# A nanobody against a peptidoglycan binding-like domain

A leucine on a helix of the target, a peptidoglycan binding-like domain-containing protein, sits at the center of this site, surrounded by aromatic and aliphatic side chains from a nanobody. Every structure here is computed, and every verdict on binding comes from a prediction of the interface rather than a measurement.

Target sequence: MLSLGDSGPEVSELQSRLLRIPDVYAGGSVNGQYDQSLASAVARFQLWYGIRGDEDGVYGDDTRRDLESRTRDLESGT

Starting nanobody: QVQLVESGGGVVQPGRSLRLSCAASGFTNDNNEEGWYRQAPGKQRELVAYINSDGSYTRYADSVKGRFTISRDNSKNTMYLQMNSLKPEDTAVYYCARLDLSQNFRIYWGQGTQVTVSS

Predicted complex (target, then binder):
Amino acid sequence: MLSLGDSGPEVSELQSRLLRIPDVYAGGSVNGQYDQSLASAVARFQLWYGIRGDEDGVYGDDTRRDLESRTRDLESGT
Amino acid sequence: QVQLVESGGGVVQPGRSLRLSCAASGFTNDNNEEGWYRQAPGKQRELVAYINSDGSYTRYADSVKGRFTISRDNSKNTMYLQMNSLKPEDTAVYYCARLDLSQNFRIYWGQGTQVTVSS
């Protein structure tokens, strides 16, 4: 799971997937930094799609599963 | 201490209207986004409508588009859901939710209000 303060390629993948969801991460970037802007976007995604299994603003298993299902055409390695 | 309180639920006949309110208290500013959710018996909670901090962006579930309107009055710290042309399938507990972007991006939920549409 990823949360505020994390960094690296897994964070970059999260950012890339969220940018594919209309409006959830407006003005976001793929910089590999889990900052407050990204945490807010994750919380917004959780709220929009009714994800209840993870802490607010934390990219856990339930949030990942739902986001990956909505962005399946994004393969790791892009 | 933060709190969300829903009101306006009730029992109505099909084709009638209801207006739900969600009063928020204890939050420090307007940097928040809000939504209405509903849960019918035996079903998962679903997003009904969502509104951003200044009301410039809204989104709706397909099942309610054209019938429901979300709005907010930031001077009263209150969000509304106008529900027109109600159908039996709209029967559910309706919850308001608030994403507080100003502090810790926490999601807060109200206790829910029952809406029953039956003849």

Numbering is sequential along each chain, with no antibody scheme. The central leucine, target L47, meets binder Y37, Y50, I107 and W109. Its neighbor W48 rests against the binder's own L47 and against Y50, Y57 and R59 of CDR2. CDR3 covers the target helix from A39 to R44 and reaches loop residue D56, while E33 of CDR1 forms a salt bridge with target R44. Each mutant carries binder replacements made on the best design so far, the incumbent, and is compared with it.

## 1. I107L

I107L, in CDR3, is predicted to weaken binding. Both isomers pack against target L47 and D56, but only isoleucine retains the backbone hydrogen bond to D56. Moving the side-chain branch may shift the main chain enough to lose that bond. The starting design remains the incumbent.

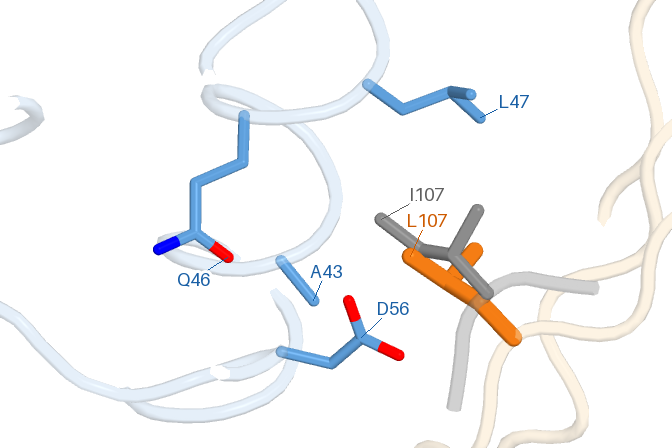
I107L, with the old side chain gray, the new one orange, and target A43, Q46, L47 and D56 blue. Each close-up shows one of several predicted models, with close polar atoms joined by dashes; some don't hold up in repeat predictions, and the text doesn't count them.

## 2. E33Y and F105I

With E33Y in CDR1 and F105I in CDR3, the modelled interface deteriorates sharply. In the incumbent, E33 pairs with target R44 and F105 covers target A39 and S40; the mutant cannot be placed reliably. Tyrosine lacks the charge for a salt bridge, a plausible cause, though neither replacement is isolated. Both are dropped.

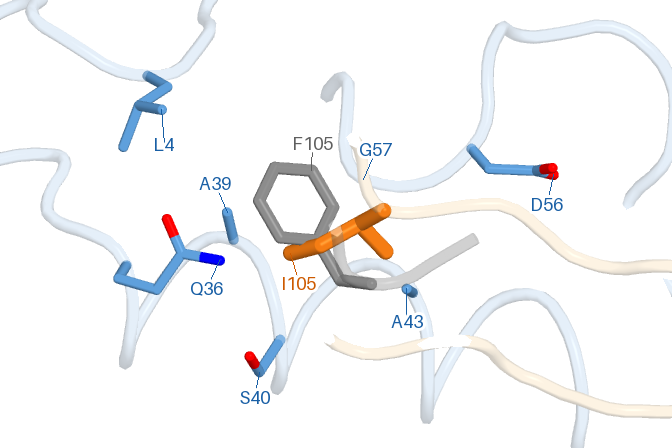
F105I near target Q36, A39, S40 and A43.

## 3. Y50M, A97W and L99T

The calculation strongly disfavors Y50M, A97W and L99T together. Binder Y50 lies against target L47 and W48, L99 against target A43 and R44, and A97 only grazes target L47. No dependable pose emerges. Removing a ring, shortening a hydrophobic side chain and inserting a bulky one could each disturb the central packing. The incumbent stays.

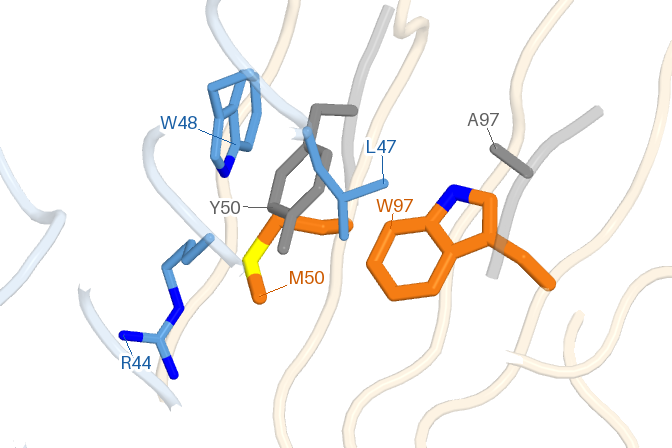
Y50M and A97W beside target R44, L47 and W48.

## 4. F105H and R106H

The CDR3 pair F105H and R106H is expected to enhance affinity. H105 preserves phenylalanine's packing on target A39 and S40, extends it to Q36, and hydrogen bonds to Q36 and S40. H106 hydrogen bonds to target D56, which arginine only brushes. Compact polar rings appear to suit this polar edge, although their shares cannot be separated. Both enter the incumbent.

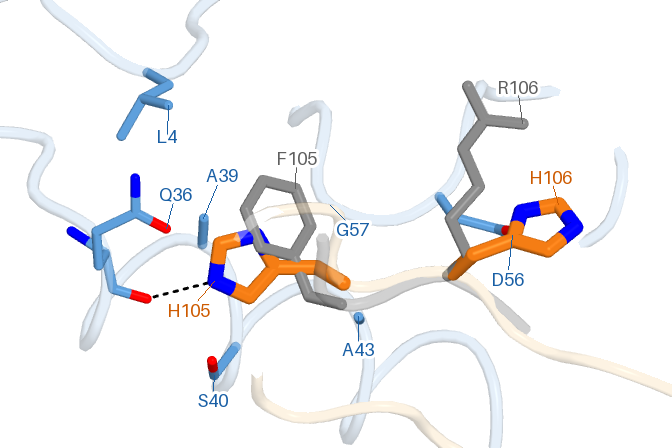
F105H and R106H with target Q36, A39, S40 and D56.

## 5. Y57T, R59L and S102L

Combining Y57T, R59L and S102L is predicted to weaken binding greatly. The incumbent's Y57 packs against target D23 and W48 and hydrogen bonds to D23. R59 rests on target W48 and now also bonds to Y49, while S102 in CDR3 scarcely reaches target Q36. The mutant's placement is uncertain, but its shorter CDR2 side chains probably cannot span those distances. Nothing carries forward.

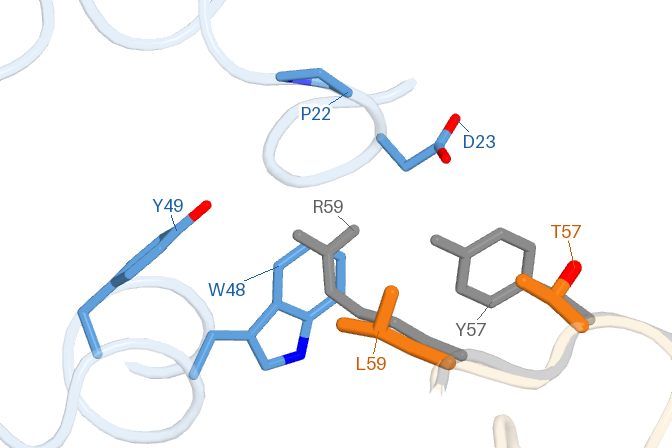
R59L and Y57T facing target P22, D23, W48 and Y49.

## 6. Y57H, R59V and L99Q

Y57H, R59V and L99Q are expected to reduce affinity substantially, and are discarded. They alter the CDR2 contacts around target D23, W48 and Y49 and put a polar amide where L99 meets target A43 and R44. Either patch could be responsible; without a trustworthy pose, the new contacts are unknown.

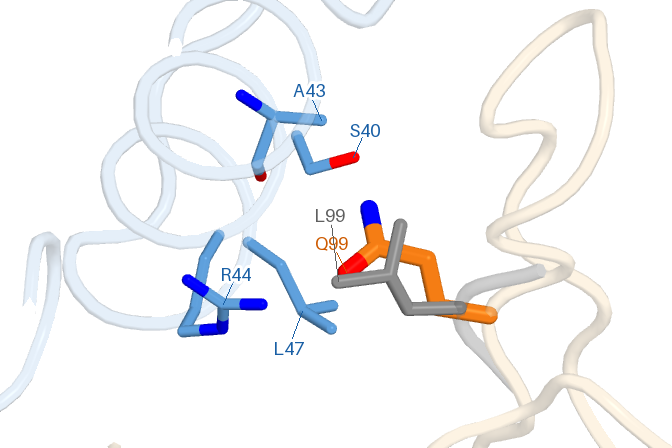
L99Q among target S40, A43, R44 and L47.

## 7. H105L

H105L leaves predicted binding essentially unchanged. Leucine gives up histidine's hydrogen bonds to target Q36 and S40, keeps the packing on A39 and S40, and touches A43 instead of Q36. Nonpolar contact with the helix alanines may offset the lost bonds. The incumbent keeps H105.

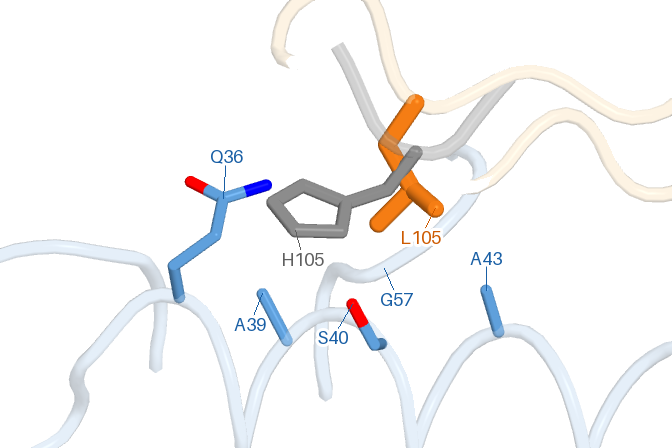
H105L over target Q36, A39, S40 and A43.

## 8. Y50W and R59Q

The modelled interface deteriorates markedly with Y50W and R59Q, both in CDR2. W50 contacts target L47 and W48 just as tyrosine does. Q59, however, hardly reaches W48 and lacks arginine's hydrogen bond to target Y49. This makes the shorter, neutral residue at 59 the likelier cause, without proving it. The pair is set aside.

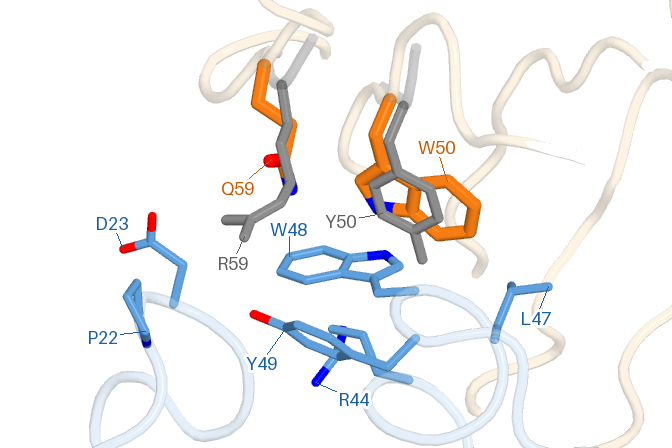
Y50W and R59Q around target L47, W48 and Y49.

## 9. Y57D, L101D and I107V

The mutant carrying Y57D, L101D and I107V is heavily disfavored by the calculation. It has no well-defined pose. Aspartate at 57 removes the ring from target W48 and could repel target D23. L101 only skims target S40 and R44 in the incumbent, and valine at 107 offers less surface to target L47 and D56. None is retained.

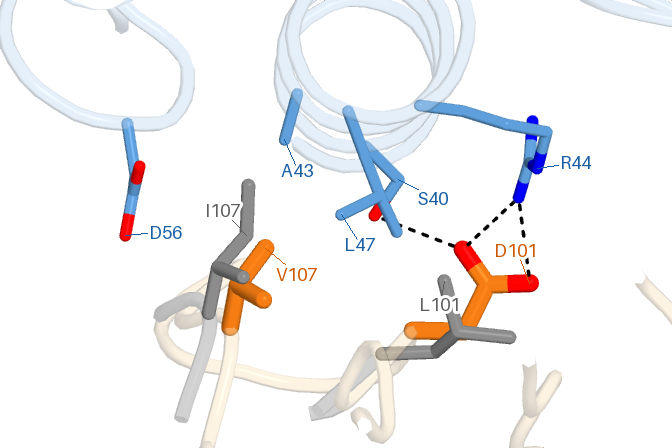
I107V and L101D with target S40, R44, L47 and D56.

## 10. R59K and L101W

A large loss of affinity is expected from R59K with L101W, so the incumbent stands. Lysine preserves the charge of R59, which contacts target W48 and Y49, but lacks its flat guanidinium group. Tryptophan adds considerable bulk where L101 lightly touches target S40 and R44. The complex is too uncertain to distinguish lost contact from crowding.

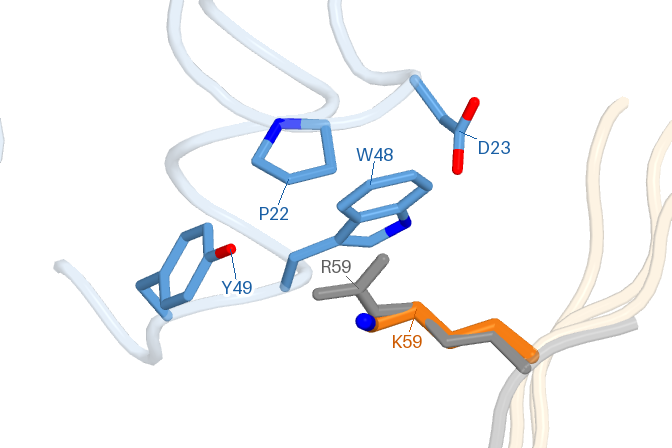
R59K near target P22, D23, W48 and Y49.

## 11. E33Q and H105T

E33Q and H105T are predicted to weaken binding severely. Glutamine resembles glutamate in shape but cannot form its salt bridge with target R44, and threonine has less reach than H105 toward target Q36, A39 and S40. No reliable arrangement results, and neither is kept. Alongside mutant 2, this suggests that the charge at 33 matters, though both mutants also alter 105.

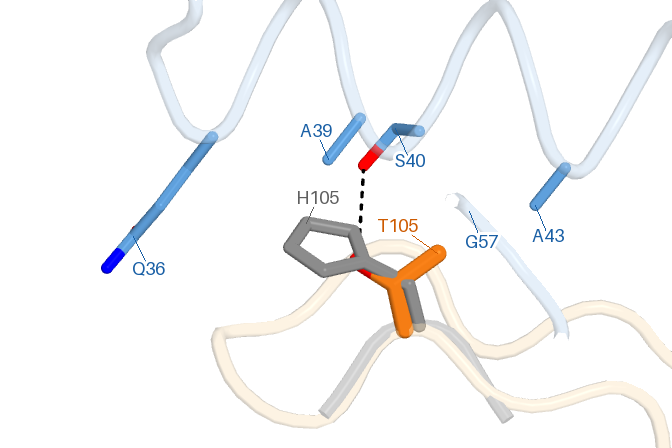
H105T beside target Q36, A39, S40 and A43.

## 12. Y57H, H105N and I107K

Under Y57H, H105N and I107K, the modelled interface deteriorates greatly. K107 keeps isoleucine's contacts and adds a salt bridge to target D56, while N105 still bonds to target S40 but leaves Q36 and A39 for A43. H57 loses target W48 and the hydrogen bond to D23, and binder Y50 parts from target L47. These losses seem to outweigh the new charge pair. The incumbent is unchanged.

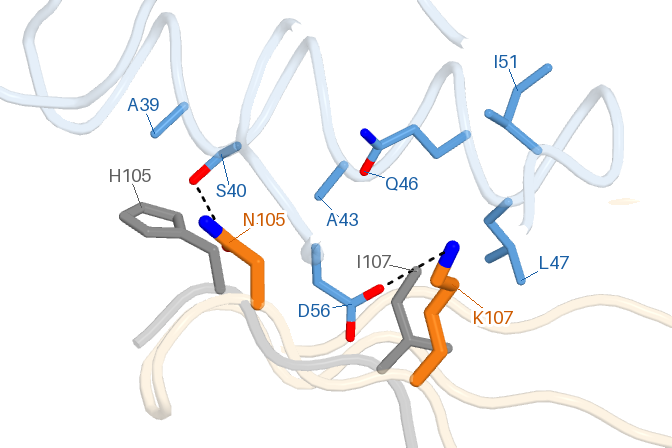
H105N and I107K with target S40, A43, L47 and D56.

## 13. H105I

H105I alone is favored by the calculation and joins the incumbent. Isoleucine packs against target A39 and S40 without histidine's hydrogen bonds, and binder S102 gains a backbone hydrogen bond to target Q36. Since leucine brings no gain in the same background, hydrophobicity seems insufficient as an explanation; isoleucine's particular shape may settle the loop against the helix.

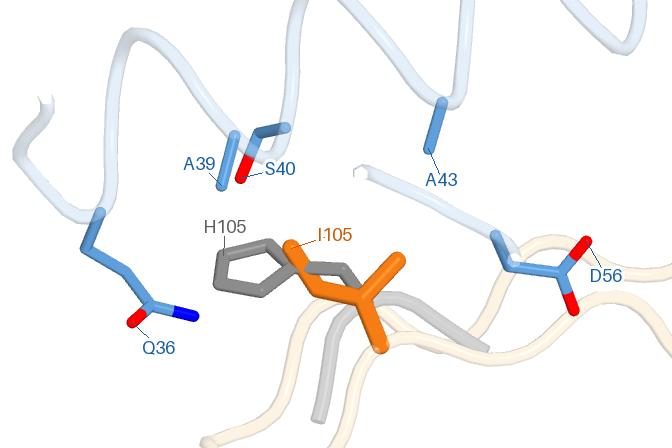
H105I against target Q36, A39, S40 and A43.

## 14. Y50W, Q103P and I107R

Together, Y50W, Q103P and I107R are predicted to strengthen binding. R107 retains the packing on target L47 and D56 and the backbone bond to D56, adding a salt bridge with D56 and a hydrogen bond to the target I51 backbone. W50 keeps tyrosine's partners, and P103, like glutamine, only grazes target Q36.

Nearby, binder L99 reaches target L47, and S102 packs against target Q36 while its backbone bond moves to S40. Binder I105 loses target S40, and H106 loses its bond to D56. Arginine's aliphatic stem and charged tip offer the clearest rationale, but no replacement is isolated. All three carry forward. The tolerance of W50 here also points toward R59Q as the liability in mutant 8.

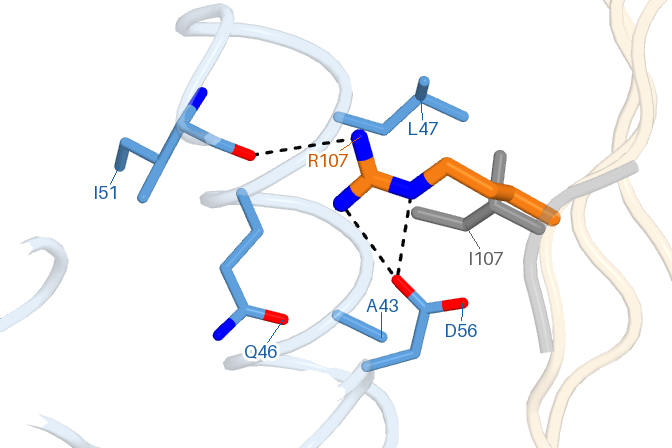
I107R among target Q46, L47, I51 and D56.

## 15. W50Y and Y57V

W50Y with Y57V is expected to reduce affinity. Y50 still meets target L47 and W48, but valine makes no lasting contact where Y57 holds target D23 and W48. Binder R107 gains a bond to the target Q46 backbone yet loses packing on D56; binder W109 leaves target L47, and S102 loses its bond to target S40. The missing ring at 57 may let the whole nanobody shift. Neither replacement is adopted.

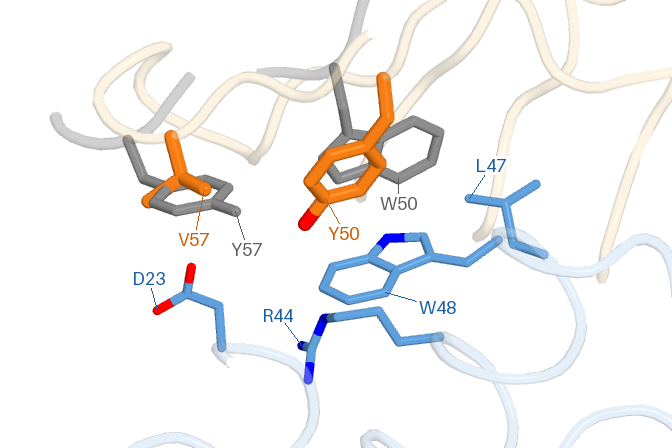
W50Y and Y57V beside target D23, R44, L47 and W48.

## 16. I105L

The calculation strongly disfavors I105L. Leucine keeps isoleucine's present contacts with target A39 and D56 and even adds S40, so the contacts do not explain the result. Its direction agrees with mutants 7 and 13, and I105 stays.

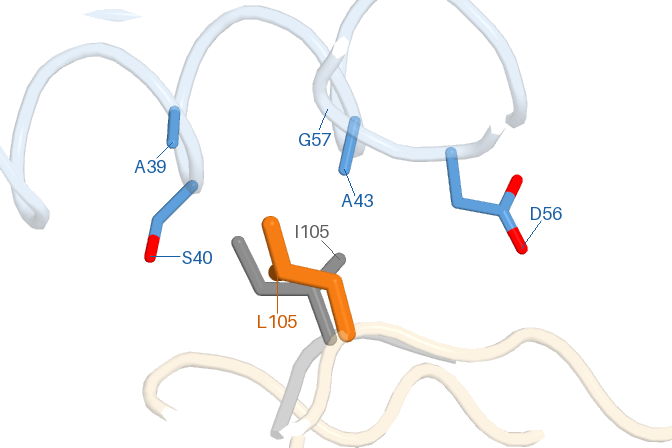
I105L near target A39, S40, A43 and D56.

## 17. R59P, L99G and I105V

Binding is predicted to be far weaker with R59P, L99G and I105V. Proline cannot match arginine's reach to target W48, glycine removes the side chain lying on target A43, R44 and L47, and valine trims the one facing target A39 and D56. Proline and glycine may also disturb the backbone. The mutant finds no convincing pose and is dropped.

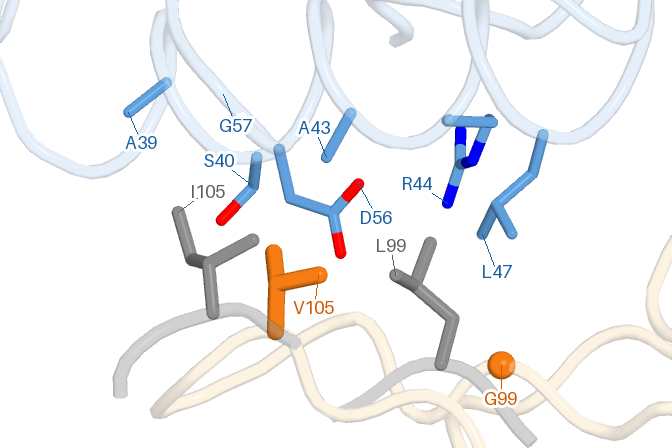
I105V and L99G with target A39, A43, R44, L47 and D56.

## 18. L99F

L99F, in CDR3, makes the modelled interface deteriorate sharply. The ring keeps target A43 and L47 but loses R44. Binder Q44, R59 and I105 gain contacts with target R52, Y49 and A43, respectively. However, backbone-mediated hydrogen bonds disappear between binder S102 and target S40, and between binder R107 and target I51 and D56. The larger side chain plausibly displaces CDR3. L99 remains.

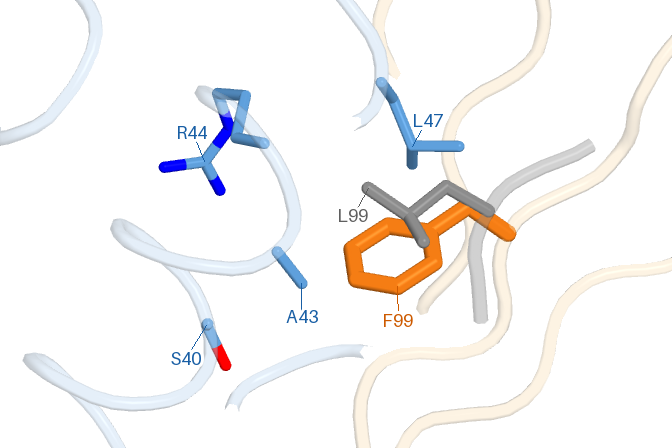
L99F against target S40, A43, R44 and L47.

## 19. R59F, L101N and R107L

R59F, L101N and R107L are expected to reduce affinity greatly, leaving the incumbent in place. Leucine cannot reproduce the salt bridge from R107 to target D56 or its bond to the I51 backbone. The other replacements change the side chains resting on target W48 and S40. With the pose unresolved, their separate effects are unknown.

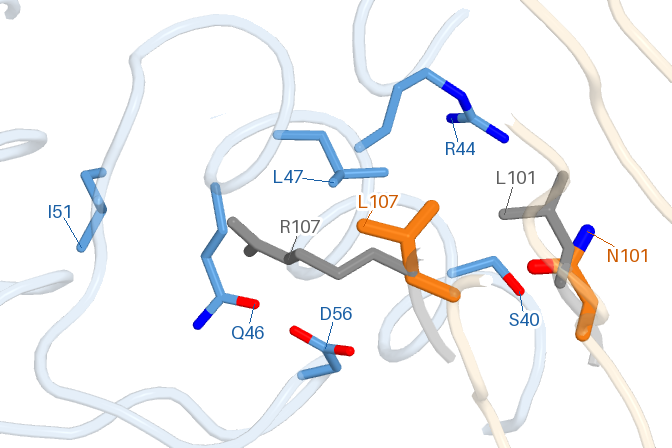
R107L and L101N with target S40, L47, I51 and D56.

## What the target wants

The best design overall is mutant 14: QVQLVESGGGVVQPGRSLRLSCAASGFTNDNNEEGWYRQAPGKQRELVAWINSDGSYTRYADSVKGRFTISRDNSKNTMYLQMNSLKPEDTAVYYCARLDLSPNIHRYWGQGTQVTVSS

It differs from the start by Y50W, Q103P, F105I, R106H and I107R. Its interface is confidently modelled, and it is predicted to bind far more strongly.

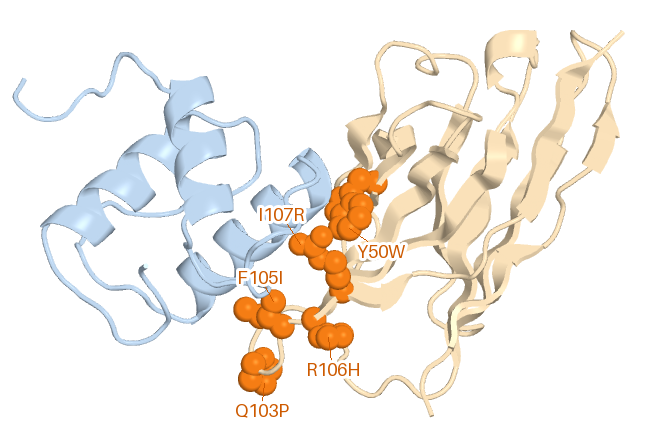
The final complex, with the target pale blue, the binder pale orange and side chains that differ from the start as orange spheres.

The predictions favor a hydrophobic surround for target L47 and W48, supplied by binder Y37, L47, W50, L99 and W109. They also favor tyrosine at 57, linking target D23 and W48, arginine at 59 alongside W48, and an acid at 33 opposite target R44, although the evidence for these three comes only from combined replacements.

In CDR3, the calculation prefers leucine at 99 and isoleucine at 105 against the target helix. At 107, the favored design has arginine, which can lie on target L47 while pairing with D56.

The changes to avoid, by these predictions, are shortening 57 or 59, neutralizing 33, enlarging 99 to phenylalanine, and exchanging isoleucine for leucine at 105 or 107. Added contacts alone do not ensure a better modelled interface, particularly when CDR2 packing or the backbone hydrogen bond from binder 107 to target D56 is lost.